# A nanobody against the nickel chaperone HypA

Tucked between a proline and a cysteine, an isoleucine offers a greasy handhold on a loop of HypA, an archaeal nickel metallochaperone involved in hydrogenase maturation. The site around it includes neighboring helices and a basic stretch of loop and strand.

Target sequence: MAYRVPTDEILVASIAAAIRDMEMIGSQRQFTDLVRDELHHIDPKYGITEERVRRVAINAGLVRVDVKTRDTGEILDITMCPVCSSRLKQIRGETIYRKVATIAKECPICSFSMRATRLVPVRYTFYNAYPRRPISKRDEQRTL

Starting nanobody: EVQLVESGGGLVQAGGSLRLSCVASGITLRLFATAWYRQPPGNERDWVATIRAENLKYADSVKGRFTVSRDNAKNTLYLQMNSLEPEDTATYYCWDSFHQIWGQGTLVTVSS

Predicted complex (target, then binder):
């Protein structure tokens, strides 16, 4: 059966709803499943990928991400962030020949960084950028 | 169709100011991260600044001189550039990192 693709606005709202009462989510699968459940309250035909949930959540500022990586040993030559697909910024330093050279690359969106060799993400942990649990005086007193 | 159009570049003396605009269509700027990059003559594009929701970040070379802002009603990103230096001479690009779309760029030339 063909899946319906949510708009960016629907997806941003659904991600915010999925994480509203959570501080952290320890895997992409869990995160995507929670978001899919929210989307299915709107339309059970909605489909979503782990990559799109990750990219949208990071780019919209709904989460901060901690990334476990594997070092490939390959010389760093990529221009796009492997975590959120944003363009990497170059970190420059002066060489012994008084020329400026790129010594590292860093993502200006999610802060993922690499120095000499290309790193590959292998595990993500997502942290809610705006934890919802405000404590009101009424809430504090009701349980007593 | 997603499109970004920069404007506001020109020739300015050192110490002067310019305000660049980036008008977006086909995307909603308030939802995602958007950035300014610049390409000095003969060099690679360098990151200048990013706006994401409430969070603003700047390259060290422009902190205190450049300010990013967004007008959500006009779907427009701005770069206010003050205290311009000859080293700021570059083509300035608006970048939508989520859709991986560049504008055509606007040239800023700072004379000494």
């Amino acid at each position: 059966m063909a899946y319906r693709v949510p708009t960016d606005e629907i997806l941003v709202a659904s991600i915010a709803a999925a994480i509203r009462d959570m501080e952290m989510i320890g895997s992409q699968r869990q995160f995507t499943d929670l978001v899919r459940d929210e989307l299915h309250h709107i339309d059970p035909k909605y489909g979503i990928t782990e990559e799109r949930v990750r990219r949208v959540a990071i780019n919209a500022g709904l989460v901060r991400v901690d990334v476990k990586t594997r070092d490939t040993g390959e010389i760093l030559d990529i221009t796009m962030c492997p975590v959120c697909s944003s363009r990497l910024k170059q970190i420059r330093g002066e060489t012994i020949y008084r020329k400026v050279a790129t010594i590292a690359k860093e993502c200006p969106i999610c802060s993922f960084s690499m120095r000499a060799t290309r790193l590959v993400p292998v595990r993500y942990t997502f942290y809610n950028a705006y934890p919802r649990r405000p404590i009101s005086k009424r809430d504090e007193q009701r349980t007593l | 169709e997603v499109q970004l159009v920069e404007s506001g570049g020109g020739l300015v003396q050192a110490g002067g100011s310019l305000r660049l605009s980036c008008v977006a269509s086909g995307i909603t700027l308030r939802l995602f991260a958007t950035a300014w990059y610049r390409q000095p003559p003969g060099n690679e594009r360098d990151w200048v600044a990013t706006i994401r929701a409430e969070n603003l970040k700047y390259a060290d070379s422009v902190k205190g001189r450049f300010t990013v802002s967004r007008d959500n009603a006009k779907n427009t990103l701005y770069l206010q550039m003050n205290s311009l230096e000859p080293e700021d001479t570059a083509t300035y690009y608006c970048w939508d990192s989520f859709h991986q779309i560049w504008g055509q760029g606007t040239l800023v030339t700072v004379s000494s």

All structures and outcomes here are computed, not measured. Residues are numbered sequentially along each chain, without antibody conventions. Each step mutates the parent, meaning the best nanobody so far, and is compared with it.

## CDR2 and CDR3 between helix and loop

The first step combines p.Arg52Ile and p.Phe98Tyr. In CDR2, Arg52 hydrogen-bonds to the target backbone at Ile58 and Ile109, while Phe98 in CDR3 rests on the helix carrying HypA's Arg55, Val56 and Asn59. The variant's predicted grip tightens, and it becomes the parent. Ile52 retains only packing on target Ile109, but Tyr98 keeps the helix contacts and adds a hydrogen bond to HypA's own Arg52. Gains near CDR3 may outweigh the lost bonds, though neither mutation is tested alone.

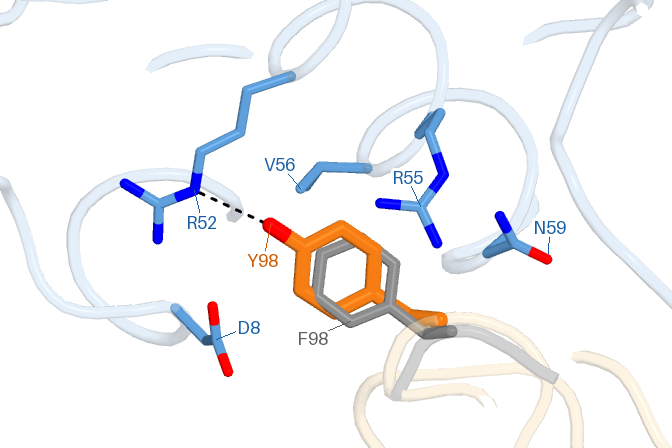
The p.Phe98Tyr site, with the old side chain gray, the new one orange, and target residues including Arg52, Arg55, Val56 and Asn59 blue. Throughout, dashed lines are the polar contacts of just the one model drawn; the text counts only contacts that most of the models share.

Next come p.Thr50Arg, p.Ile52Arg and p.Tyr98Leu. Thr50 only grazes target Pro108 and Ile109, Ile52 leans on Ile109, and Tyr98 covers the helix. The modeled complex suggests tighter binding, and all three are carried forward. Arg50 hydrogen-bonds to the target backbone at Pro108, Arg52 regains its backbone bonds, and Leu98 fits against HypA's Asp8, Val56 and Asn59. Arginine's long reach and hydrogen-bond donors plausibly suit the exposed carbonyls here, although the credit belongs to the set.

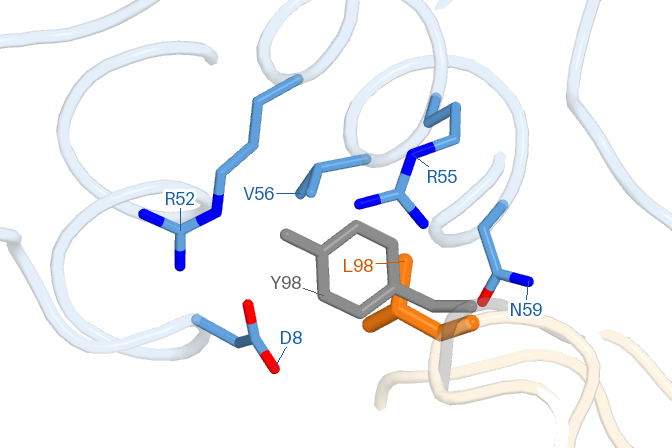
The p.Tyr98Leu mutation beside target Asp8, Arg55, Val56 and Asn59.

## The edges of the contact

The following step pairs p.Leu31Pro in CDR1 with p.Gln100Arg in CDR3. Leu31 brushes target Glu9 and Ala60, and Gln100 is just as lightly engaged with target Met80 and Ser85. The predicted strength of binding shrinks sharply. Pro31 packs on HypA's Ala60, while Arg100 lands near its Arg55. Repulsion between the arginines, a CDR1 backbone constrained by proline, or both could be responsible.

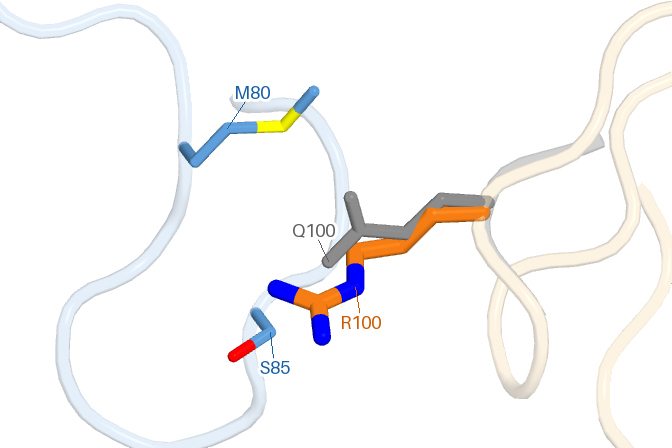
The p.Gln100Arg mutation with target Met80 and Ser85.

With p.Arg50Thr, p.Leu98Tyr and p.Gln100Asn, the changes fall on the arginine bonded to target Pro108, the leucine on the helix, and the glutamine skimming target Met80. The modeled grip loosens, so the parent stays. Thr50 hardly reaches the loop, Tyr98 resumes its earlier contacts, and Asn100 packs on HypA's Met80. Since the binder keeps Arg52, that residue alone seems insufficient, and Arg50, Leu98 or both probably contribute.

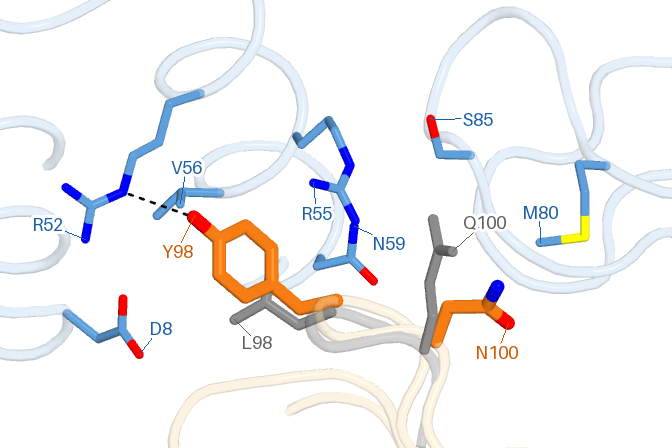
The p.Leu98Tyr and p.Gln100Asn mutations with target Arg52, Arg55, Val56, Asn59, Met80 and Ser85.

Then p.Gln100Asp alone replaces the glutamine that skims target Met80 and Ser85. The modeled complex suggests much tighter binding, and this variant becomes the parent. Asp100 lies against HypA's Arg87 and forms a salt bridge with it. Elsewhere, the binder's Tyr37 lets go of Arg87, Glu44 trades target Gln90 for a salt bridge with Arg92, and Arg50 now bonds to the target backbone at Ile109. The likely driver is a negative charge placed beside a positive one.

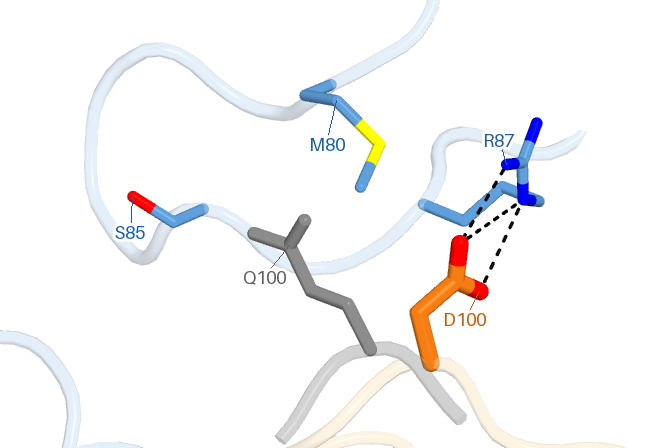
The p.Gln100Asp mutation with target Met80, Ser85 and Arg87.

## CDR1 and CDR2 around the center of the site

Two CDR1 mutations follow, p.Thr28Tyr and p.Ala33His. Thr28 hydrogen-bonds to target Glu9, while Ala33 packs on target Ile109 and bonds through its backbone to Asn59. Predicted binding weakens greatly. The variant has no reliable placement on HypA, so its contacts cannot be read. Histidine may crowd the space that alanine fills, but the change at position 28 could matter too.

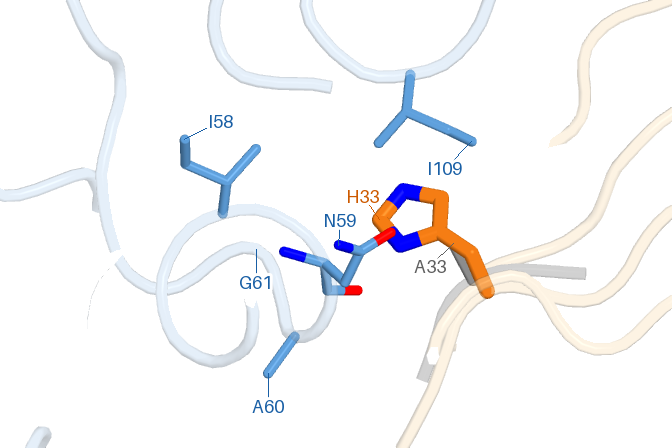
The p.Ala33His site with target Ile58, Asn59, Ala60, Gly61 and Ile109.

The pair p.Arg52Lys and p.Leu98Ser alters the arginine bonded to the target backbone at Ile58 and Ile109, along with the leucine on the helix. The predicted grip loosens markedly, and again the binding position is uncertain. Lysine keeps the charge but lacks arginine's broad hydrogen-bonding head, and serine gives up most of leucine's nonpolar surface. Either loss could count.

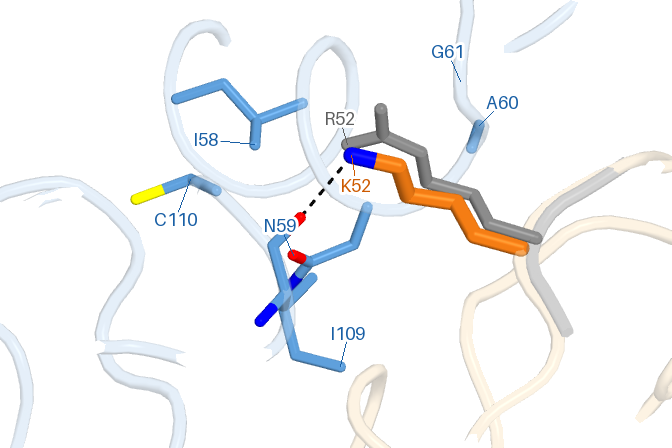
The p.Arg52Lys site with target Ile58, Asn59, Ala60, Gly61, Ile109 and Cys110.

Now p.Phe32Arg, p.Arg50Ile and p.Ser97Thr arrive together. Phe32 lies against HypA's Asp8, Glu9 and Val12, Arg50 holds its Ile109 backbone, and Ser97 hydrogen-bonds to its Asn59. The model suggests far looser binding. Arg32 makes a salt bridge with target Asp8, Ile50 packs on the loop without bonding to it, and Thr97 preserves serine's contacts. The binder's Trp95 also leaves target Pro108 and Ile109. The new salt bridge apparently cannot repay the lost packing and hydrogen bonding.

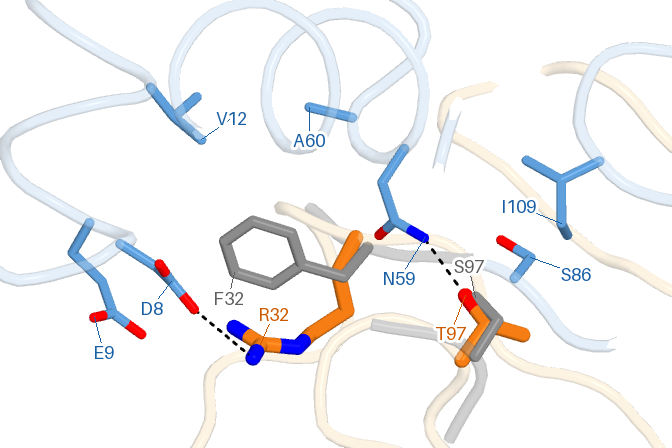
The p.Phe32Arg and p.Ser97Thr mutations with target Asp8, Glu9, Val12, Asn59 and Ile109.

In the next step, p.Phe32Tyr adds a hydroxyl to the ring on that helix, and p.Lys57Asn shortens a CDR2 residue that hydrogen-bonds to target Ser111. Computed binding strength falls steeply. Tyr32 still packs on HypA's Asp8 and Val12 and bonds to its Glu9 backbone, whereas Asn57 finds no lasting partner. Losing lysine's reach or burying a hydroxyl may be costly, but the contacts do not clearly explain so large a drop.

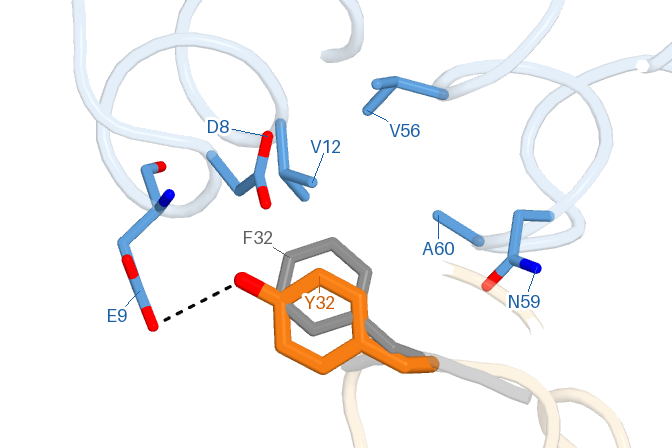
The p.Phe32Tyr mutation with target Asp8, Glu9, Val12, Val56, Asn59 and Ala60.

## CDR3 and its neighbors in CDR1

On its own, p.Asp100Tyr replaces the salt-bridge partner of target Arg87. The predicted grip becomes far looser, and the model cannot settle on a position for the nanobody. Removing the charge probably hurts, and a bulky ring may fit this edge poorly.

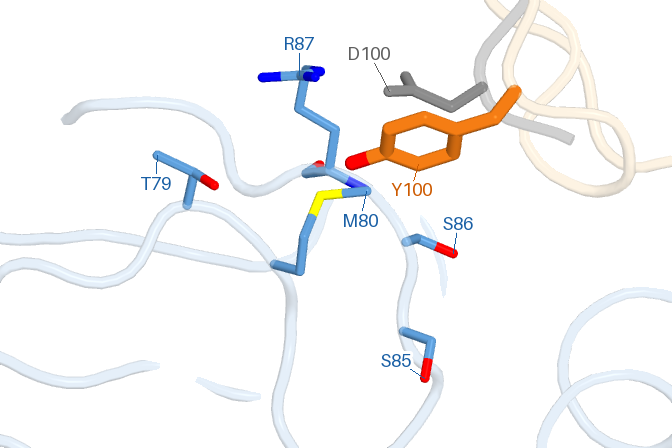
The p.Asp100Tyr variant laid onto the parent's pose, with target Thr79, Met80, Ser85, Ser86 and Arg87.

The mutations p.Leu31Ile, p.Arg50Asn and p.Leu98Val change a leucine at the fringe of target Glu9, Val12 and Ala60, the arginine on target Ile109, and the leucine against target Asp8, Val56 and Asn59. The modeling points to much looser binding, with no dependable arrangement of the complex. Shorter side chains at positions 50 and 98 may fail to reach their partners, though no single cause can be assigned.

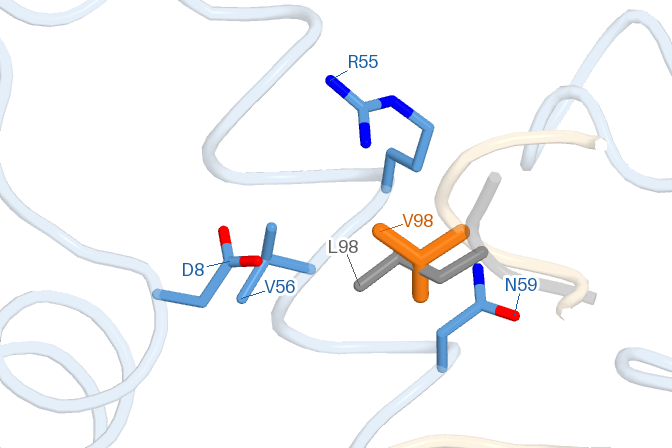
The p.Leu98Val site with target Asp8, Arg55, Val56 and Asn59.

Next, p.Leu98Ile swaps that same CDR3 leucine for its isomer. The expected strength of binding shrinks. Ile98 still packs on HypA's Val56 and Asn59, but loses the contact with Asp8 and the backbone hydrogen bond to Arg55. Size and hydrophobicity hardly change, so shape is the likely reason: isoleucine branches closer to the backbone, as valine does.

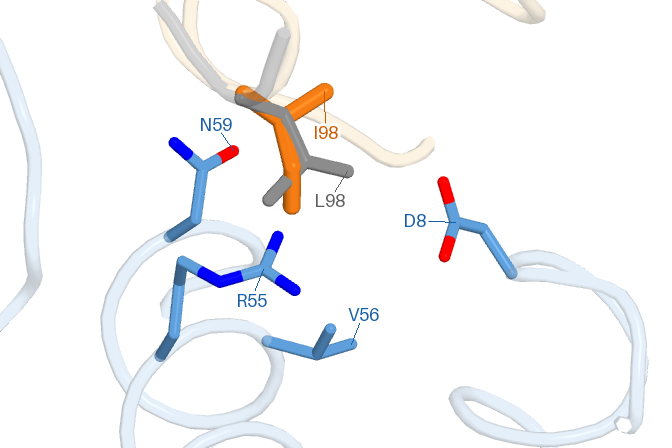
The p.Leu98Ile mutation with target Asp8, Arg55, Val56 and Asn59.

Back in CDR1, p.Leu31Ile and p.Phe32Met replace the lightly engaged leucine and the ring lying on target Asp8, Glu9 and Val12. The modeled grip loosens. Ile31 gains packing on HypA's Glu9 and Val12, but Met32 makes only glancing contacts, and the binder's Leu98 leaves target Asp8. A flexible chain may be a poor substitute for a flat ring, even with its neighbor filling in.

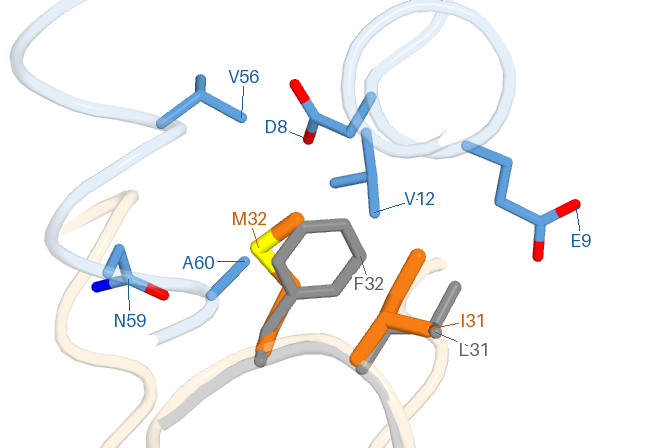
The p.Phe32Met and p.Leu31Ile mutations with target Asp8, Glu9, Val12, Val56, Asn59 and Ala60.

With p.Phe32Asn, the ring on that helix is the only thing changed. The modeled complex suggests far weaker binding. Asn32 merely grazes target Asn59, and the binder's Arg52 loses its bond to the target backbone at Ile58. This isolates position 32, where a large nonpolar face appears to cover the helix and may also steady neighboring contacts.

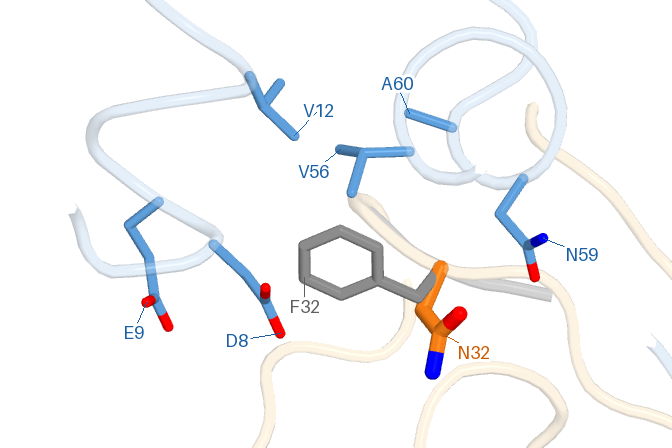
The p.Phe32Asn mutation with target Asp8, Glu9, Val12 and Asn59.

The mutation p.Asp100Asn turns the carboxylate paired with target Arg87 into a neutral amide of similar size. Predicted binding strength declines, and the parent stays. Asn100 only brushes HypA's Met80 and Arg87, and the salt bridge is gone. With shape nearly constant, charge looks like the reason aspartate is preferred.

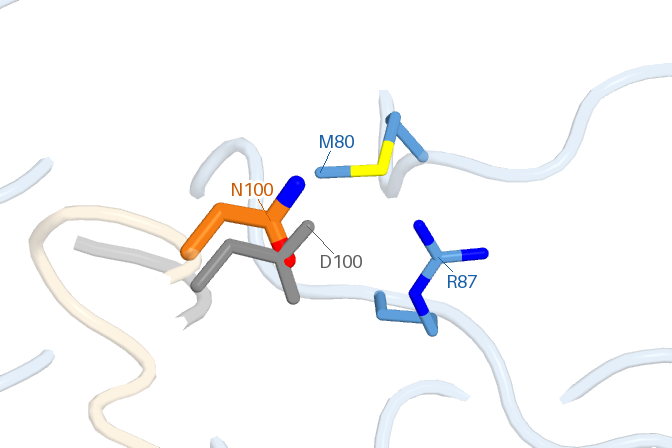
The p.Asp100Asn mutation with target Met80 and Arg87.

## What the HypA surface asks for

The best design overall carries p.Thr50Arg, p.Phe98Leu and p.Gln100Asp relative to the start, with its original Arg52 restored. It is predicted to bind far better than the starting nanobody, and its modeled interface is confident.

Final nanobody: EVQLVESGGGLVQAGGSLRLSCVASGITLRLFATAWYRQPPGNERDWVARIRAENLKYADSVKGRFTVSRDNAKNTLYLQMNSLEPEDTATYYCWDSLHDIWGQGTLVTVSS

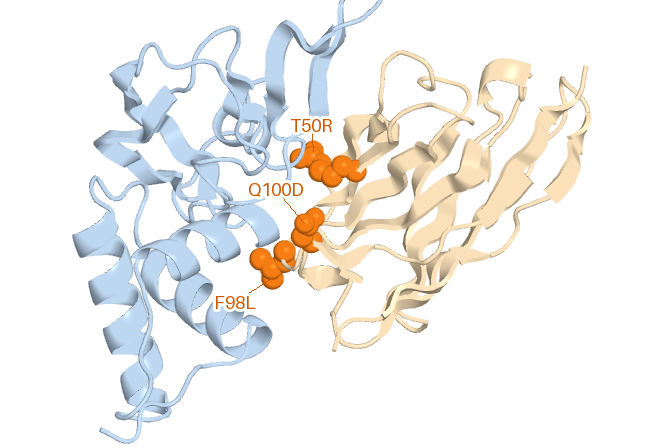
The whole final complex, with HypA pale blue, the nanobody pale orange, and side chains that differ from the start as orange spheres.

The predictions most clearly favor aspartate at binder position 100 facing HypA's Arg87, phenylalanine at 32 covering its Asp8, Glu9 and Val12, and leucine at 98 against its Asp8, Val56 and Asn59. Each is supported by a single-mutation comparison.

With less certainty, since these positions change only in combination, they favor arginines at binder positions 50 and 52 to bond with the target backbone at Ile109 and Ile58. They also favor keeping a small Ala33 against target Ile109 and a long Lys57 reaching target Ser111. The binder's framework completes the interface, with Trp47 on target Lys89 and Pro108, and Glu44 paired with target Arg92.

The predictions argue against neutral, bulky or positive side chains at binder position 100, branching near the backbone at 98, and trading away the nonpolar ring at 32, even for a residue that offers a salt bridge.